Engineer: The target is an antibiotic biosynthesis monooxygenase from the Bacteroidota/Chlorobiota group, possibly just one domain of it.

Target sequence: MGSPLVRIVRLTLRPDAVDAFREIFEKAAPVIRSSPGCISLELWADARFPNIVTTHSRWENAEALEHYRSSPFFRQTWARTKTLFAAPPFAASHVVAG

Starting nanobody, numbered sequentially along the chain: EVQLQASGGGFVQPGGSLRLSCAASGATFSGSAMGWFRQAPGKEREFVSAIDLGEDGPHYYADSVKGRFTISRDNSKNTVYLQMNSLRAEDTATYYCAWTSDDQNFQNYEYWGQGTQVTVSS

In silico complex, binder last:
Amino acid sequence: MGSPLVRIVRLTLRPDAVDAFREIFEKAAPVIRSSPGCISLELWADARFPNIVTTHSRWENAEALEHYRSSPFFRQTWARTKTLFAAPPFAASHVVAG
Amino acid sequence: EVQLQASGGGFVQPGGSLRLSCAASGATFSGSAMGWFRQAPGKEREFVSAIDLGEDGPHYYADSVKGRFTISRDNSKNTVYLQMNSLRAEDTATYYCAWTSDDQNFQNYEYWGQGTQVTVSS
């Protein structure tokens, strides 16, 4: 029982793709939240630029995140999502340190 | 273990072209990405271009190279290419290729090639 893993994924969408992304996320979020070991999932929008969004998720451990990221659901959803980007995505995984 | 071999650098006059190659071994292309970076003496390494290695994956370019550089791949050879056209003196650098197993993260790469020198000079 290690510390929770925090996954941050930041996306820069084309300005005309924000609604399409919101639709994808709305449909995907319940499935992601139901994934084994998923503790929480939030979508953040940049305070100034609505096409810059961040998903913040918490997982029981790294294995739970990798199991989700290896799933057919993730691969299909990511394949659709990455068509919406104006810039390369960023992601990082963290452990809680304080 | 992933190993990357970058090649194709050389000496070229301004306005000329070069094609860089990065051959990968031990790499799985599904769910992964590759990128090109460059570093001139005394400067920080900078992003040049990247490709999502999934089927029909998007290509990305730094603003300074858009319209002049084209990234591509040949899956049968596990190789990614950078076609560099309309080269300028400021393109002079060591060019590195890199690979990551995380196609959500185009900023940090797990494996790096040794680099190939590109020199643009009159």

Analyst: All the structures and binding effects we discuss are computed rather than measured.

Engineer: What happens with N105L, in the nanobody's CDR3?

Analyst: Predicted affinity falls sharply. N105 rests against the target's A91 and hydrogen-bonds to its backbone. Leucine keeps the contact but cannot make that bond. The neighbouring binder residues Q104 and F106 also lose backbone bonds to the target's F90 and P89, so a greasy side chain here may unsettle the loop. The starting design remains our template, the design each edit is made on and compared with.

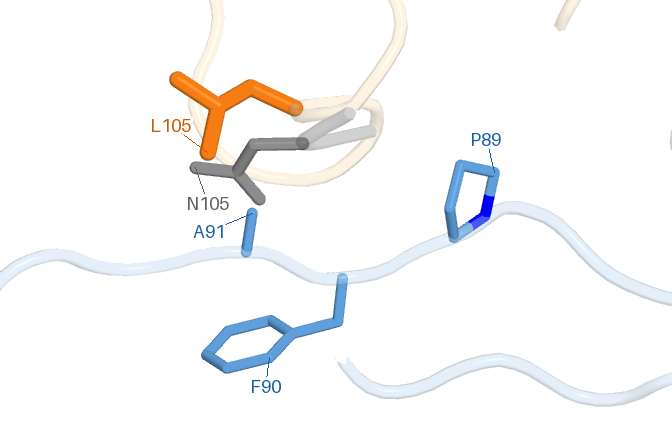
N105L beside the target's P89, F90 and A91, with the old side chain gray, the new one orange and target residues blue. The close-ups each come from a single predicted structure, whose polar contacts are dashed; the description keeps to bonds found in a majority of the models.

Engineer: And G31R, in CDR1?

Analyst: Computed binding is about level. Glycine only grazes the target's R75, while arginine lies against it, putting positive charges close together. The added contact and the repulsion may cancel. The template stays.

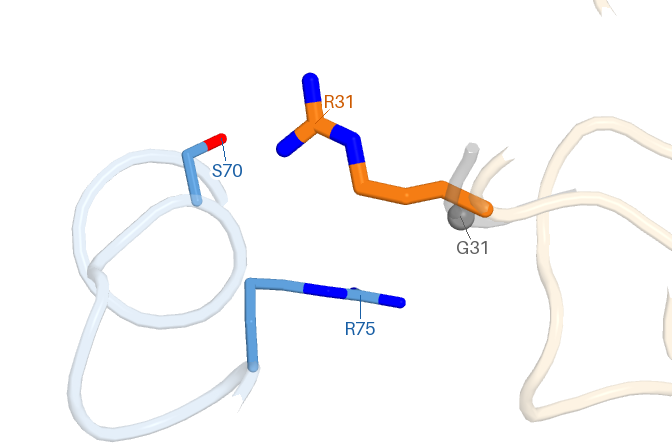
G31R with the target's S70 and R75.

Engineer: What does D102Q do in CDR3?

Analyst: The modelled interaction gets much weaker. D102 forms salt bridges with the target's R7 and R69, whereas neutral glutamine just brushes R69. Next door, the binder's D103 trades its bridges to R69 and R75 for a bridge to K82. This arginine-rich patch appears to need a negative charge facing it, and we keep the aspartate.

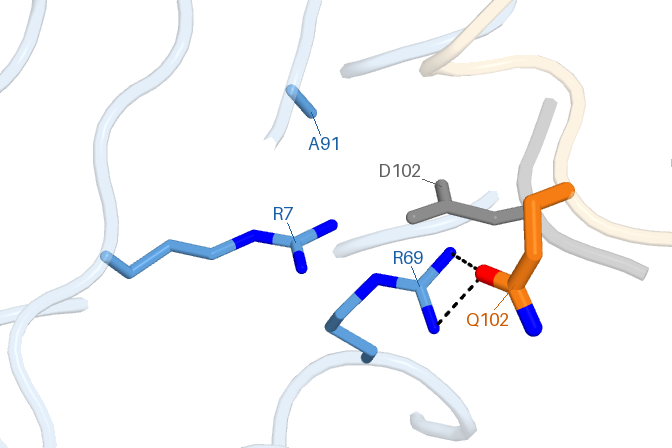
D102Q with the target's R7, R69 and A91.

Engineer: How does P58Y fare, in CDR2?

Analyst: It comes out behind in the prediction. Proline sits against the target's K82, and tyrosine reaches both K82 and T83. However, the binder's D52 no longer nestles against K82, and Q104 loses its backbone bonds to the target's F90 and A91. Proline restricts the backbone, so its hold on the loop's shape may be worth more than the extra reach.

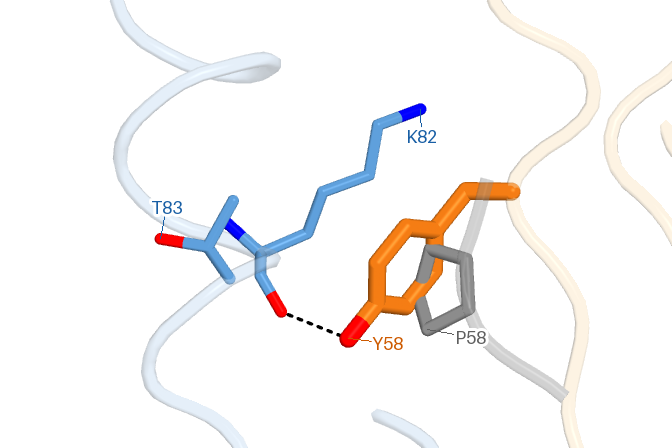
P58Y with the target's K82 and T83.

Engineer: What about N105D?

Analyst: Predicted affinity rises, and this candidate becomes the template. Aspartate still lies against the target's A91, though the hydrogen bond to that backbone is gone. The contacts don't explain the gain. Aspartate keeps asparagine's compact, polar shape, and its charge might suit a site rich in arginine and lysine. The result also suggests that losing this bond was not leucine's main problem.

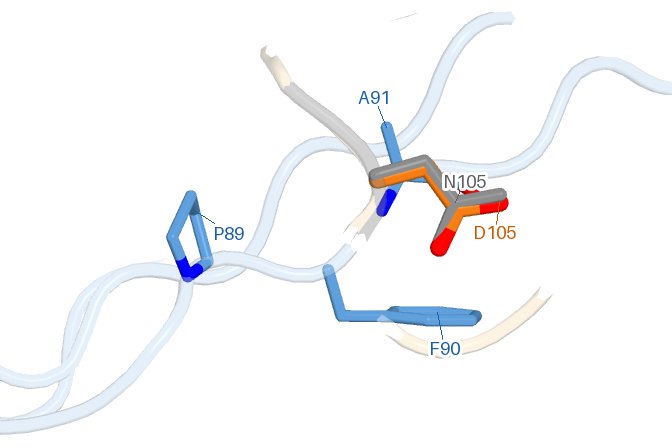
N105D with the target's P89, F90 and A91.

Engineer: With that in place, what does D52Y do in CDR2?

Analyst: Computed binding goes up. D52 both touches the target's K82 and forms a salt bridge with it. Tyrosine gives up the bridge but keeps the contact, and an aromatic ring is a good partner for lysine's long hydrocarbon stem. Meanwhile the binder's E55 gains salt bridges to R75 and K82, and D56 gains a backbone hydrogen bond with K82. The ring may help the loop settle while a neighbour takes over the charge pairing. Y52 joins D105 in the template.

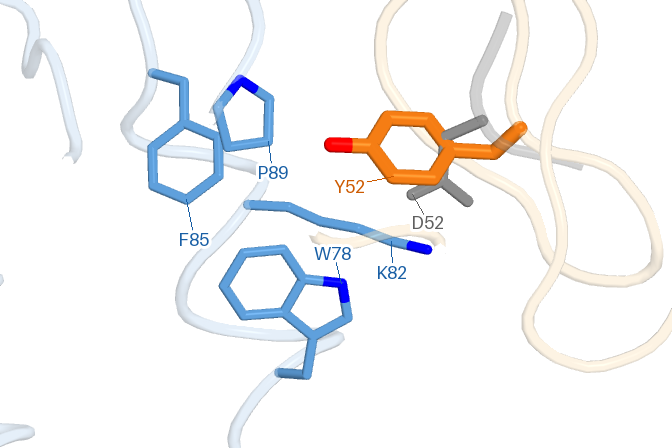
D52Y with the target's W78, K82, F85 and P89.

Engineer: And F106L, back in CDR3?

Analyst: That candidate comes out ahead in the prediction. Like phenylalanine, leucine sits against the target's P88 and P89 and keeps the backbone-to-backbone bond with P89. Around it, the binder's D105 now touches F90, and Q107 reaches P89 and bonds to the backbone of P88, although Q104 loses its backbone bond with A91. A smaller nonpolar side chain may let this stretch lie closer to the prolines. We carry L106 forward too.

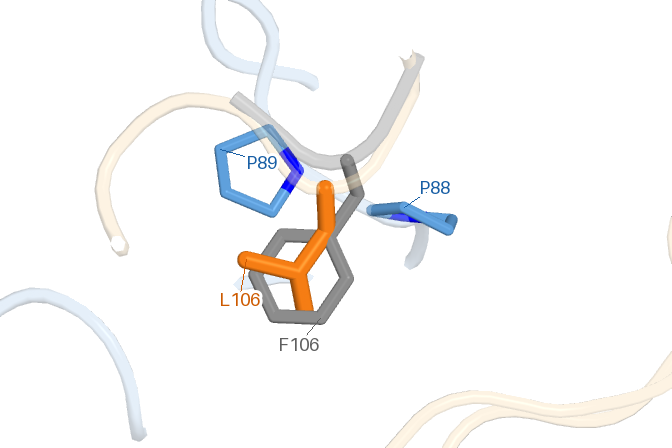
F106L with the target's P88 and P89.

Engineer: What is the effect of D102E?

Analyst: The modelled interaction gets weaker. Glutamate still bridges to the target's R7 and R69, but contacts loosen elsewhere. The binder's E55 lets go of R75, D56 loses its bond with K82, and framework residue Y60 leaves P89, bonding to the backbone of K82. The extra carbon may shift how the nanobody sits. With glutamine also behind, both charge and length seem to matter, so D102 stays.

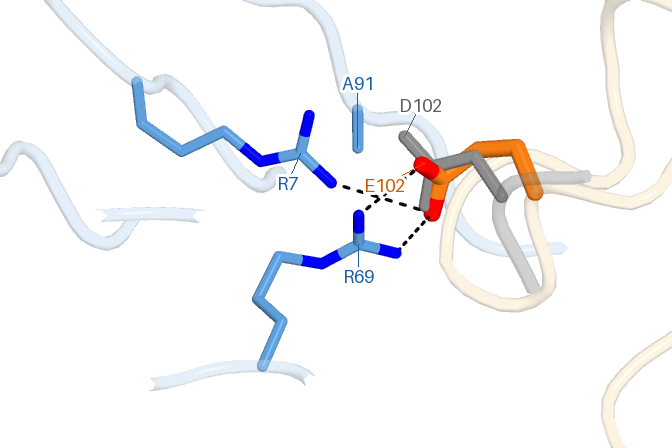
D102E with the target's R7, R69 and A91.

Engineer: What about G57S, in CDR2?

Analyst: It is predicted to be harmful. Glycine lightly touches the target's K82, and serine has no lasting contact with the target. The binder's E55, D56 and Y60 lose the same links to R75, K82 and P89 as in the previous candidate. Glycine allows backbone angles that other residues resist, and this loop may depend on them.

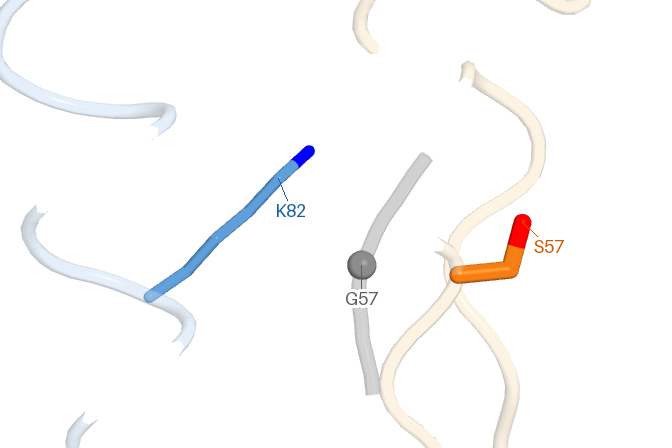
G57S with the target's K82.

Engineer: How does Q104F turn out, in CDR3?

Analyst: Computed binding drops a long way. Q104 does several jobs: it hydrogen-bonds to the target's R7 and R69, leans on F74 and W78, and pairs backbone to backbone with F90. Phenylalanine touches R69, F74 and W78 but makes none of those bonds. Despite its aromatic walls, this spot seems to need a polar tip for the arginines. We keep the glutamine.

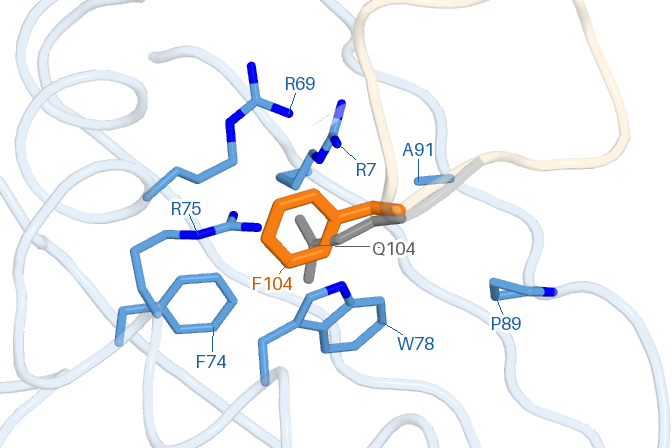
Q104F with the target's R7, R69, F74, R75, W78, P89 and A91.

Engineer: What does D105L do on the current template?

Analyst: Predicted affinity falls steeply. Leucine touches the target's F90 and A91 just as aspartate does. The binder's Q107 loses contact with F90, but Q104 gains contact with V9 and a backbone bond with A91, so the contacts hardly account for so large a drop. Leucine has now fared badly against both asparagine and aspartate, which suggests a need for polarity here.

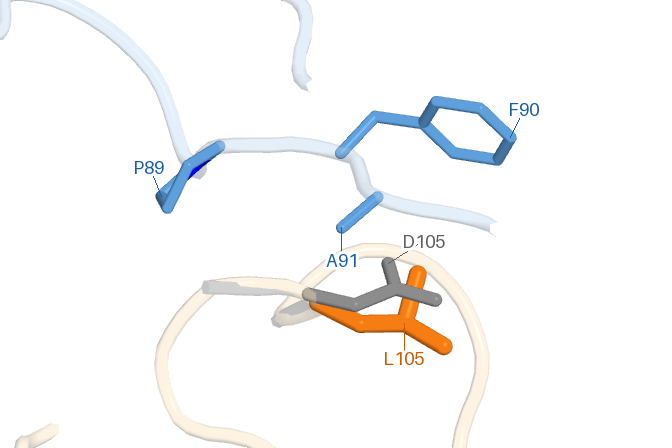
D105L with the target's P89, F90 and A91.

Engineer: And D105E?

Analyst: It comes out far behind in the prediction. Glutamate keeps the contact with the target's A91 but not with F90, and the binder's Q107 slips away from P89. Since the charge is unchanged, length is the likely trouble. A short, polar side chain fits everything seen at this position, and D105 remains.

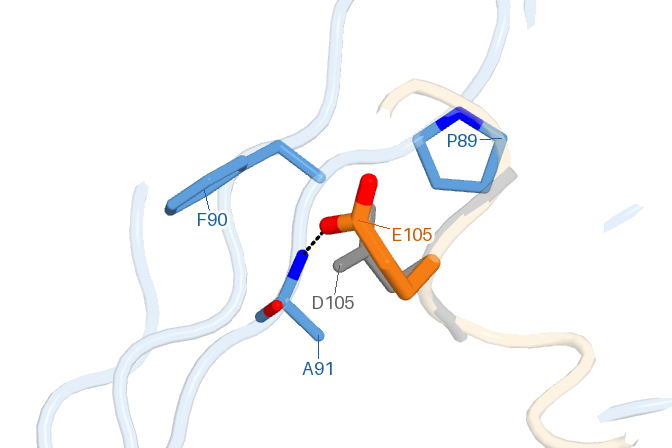
D105E with the target's P89, F90 and A91.

Engineer: What happens with P58N?

Analyst: Computed binding goes down. Proline's firm contact with the target's K82 gives way to a light touch on K82 and T83. The binder's D56 swaps its backbone bond with K82 for a salt bridge, while E55 loses R75 and Y60 loses P89. Both a large aromatic and a small polar replacement trail proline, consistent with its ring shaping the loop.

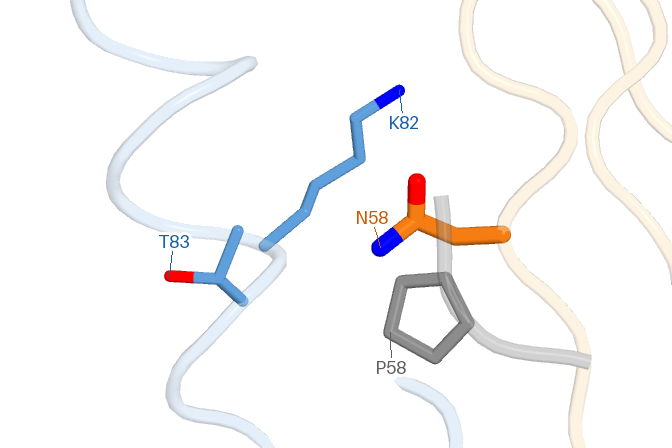
P58N with the target's K82 and T83.

Engineer: And G57A, next to it?

Analyst: The modelled interaction weakens. Alanine loses glycine's faint contact with the target's K82, and the binder's E55, D56 and Y60 give up the same links as with serine. Even a methyl group is unwelcome, which points to backbone freedom or lack of room more than to serine's hydroxyl. G57 stays.

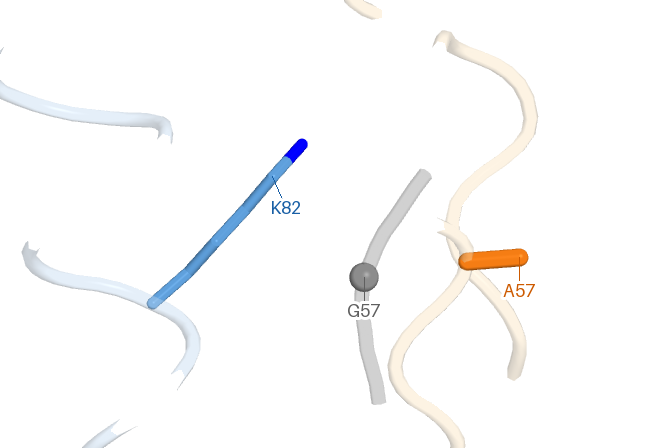
G57A with the target's K82.

Engineer: How about S101A, in CDR3?

Analyst: It is predicted to be harmless, with no real gain. Serine and alanine both only skim the target's R69. The binder's Q104 loses its backbone bond with F90 at no evident cost. The hydroxyl seems to contribute little, and the template is unchanged.

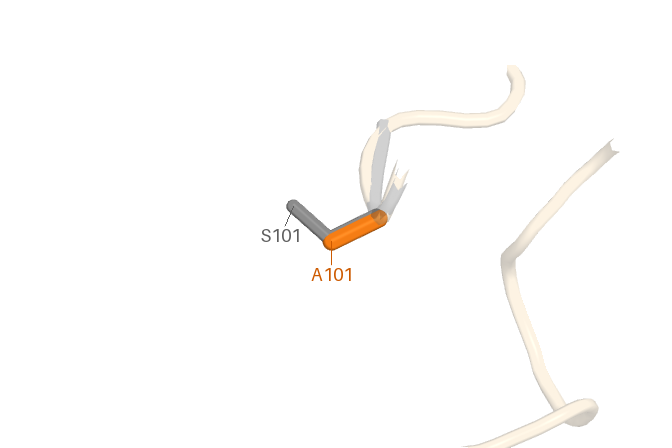
S101A, with no target residue near enough to be drawn.

Engineer: What does G31T do?

Analyst: Predicted affinity falls. Threonine loses glycine's slight contact with the target's R75, and the E55, D56 and Y60 links on the binder drop out again. That pattern follows edits in all the CDRs, so it may reflect a general shift in seating. Arginine was tolerated here on the starting design, so size alone is an unlikely cause. Threonine's branching close to the backbone could matter, but the contacts don't settle it.

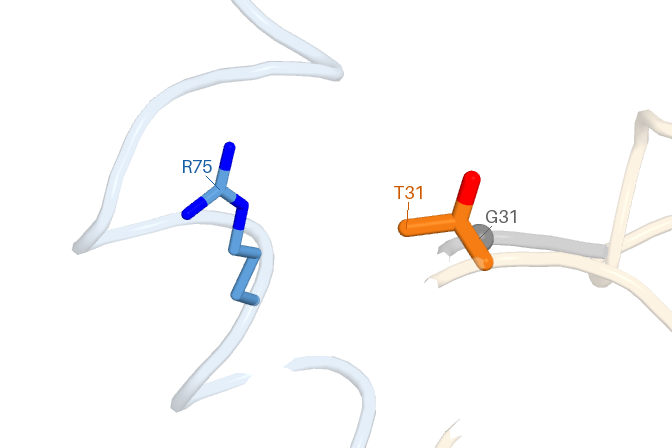
G31T with the target's R75.

Engineer: And D56S, in CDR2?

Analyst: Computed binding holds steady. Aspartate's backbone hydrogen bond with the target's K82 becomes a glancing contact with serine, and nothing else changes. Neither that bond nor this charge looks essential, so the bond's loss in other candidates probably doesn't explain their results on its own. The template keeps D56.

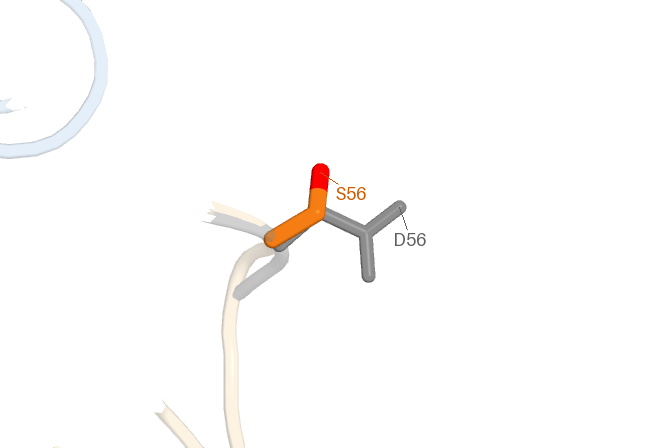
D56S, with no target residue near enough to be drawn.

Engineer: What comes of Y52Q?

Analyst: The candidate comes out behind in the prediction. Tyrosine lies against the target's K82, whereas glutamine makes only fleeting contact with W78, K82 and P89. The binder's E55 and D103 both lose their bridges to R75, with D103 turning toward W78 and K82. Tyrosine has now outdone both aspartate and glutamine, which suggests that its broad ring is what helps.

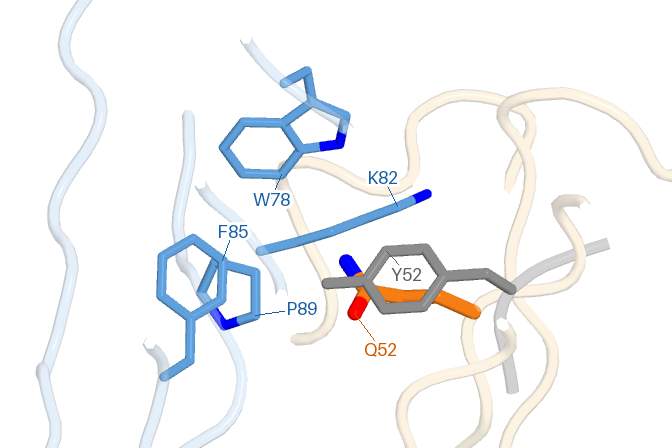
Y52Q with the target's W78, K82, F85 and P89.

Engineer: And L106Y?

Analyst: It is predicted to be very harmful. Leucine sits against the target's P88 and P89, with a backbone bond to P89. With tyrosine the prediction finds no reliable binding arrangement, so there are no new contacts to interpret. Phenylalanine was accommodated earlier, so the added hydroxyl may be too bulky or too polar beside the prolines, but that is a guess.

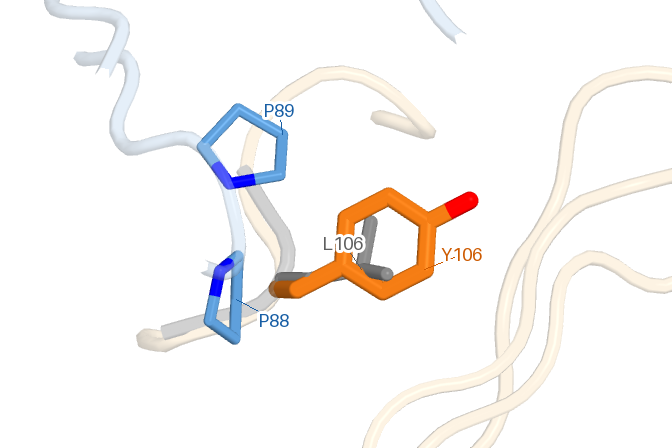
L106Y with the target's P88 and P89.

Engineer: Which design is best overall, then?

Analyst: It is the template carrying D52Y, N105D and F106L. Its predicted binding is far stronger than that of the starting nanobody, and its interface is modelled with confidence.

Final sequence: EVQLQASGGGFVQPGGSLRLSCAASGATFSGSAMGWFRQAPGKEREFVSAIYLGEDGPHYYADSVKGRFTISRDNSKNTVYLQMNSLRAEDTATYYCAWTSDDQDLQNYEYWGQGTQVTVSS

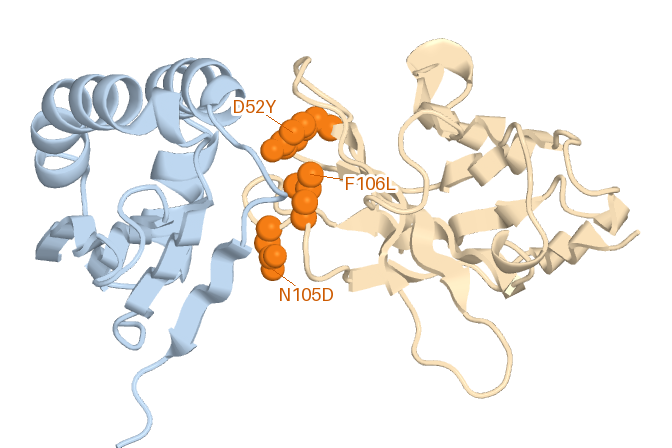
The whole final complex, with the target pale blue, the binder pale orange and the side chains that differ from the start as orange spheres.

Engineer: What does this target want from a binder?

Analyst: The predictions favor a CDR3 that meets the target's arginines with acidic and polar groups. On the binder, that means a short acid at 102 for R7 and R69, and glutamine at 104, bonding to those arginines while resting on F74 and W78. Position 105 does best with aspartate beside the target's F90 and A91, and 106 with a modest nonpolar residue, leucine, against P88 and P89.

In CDR2, they favor tyrosine at 52 against the target's K82, with glycine at 57 and proline at 58 apparently shaping the loop. The binder's E55 and D103 pair with R75, and F47, Y60 and Q107 cover the target's proline-rich loop, though no edit tests these directly. Serine at 56 and alanine at 101 are tolerated.

The predictions argue against neutralizing 102, lengthening the acids at 102 or 105, putting hydrophobic residues at 104 or 105, replacing G57 or P58, and placing tyrosine at 106, glutamine at 52 or threonine at 31. At this site, side-chain length and shape appear to count as much as matching the charge.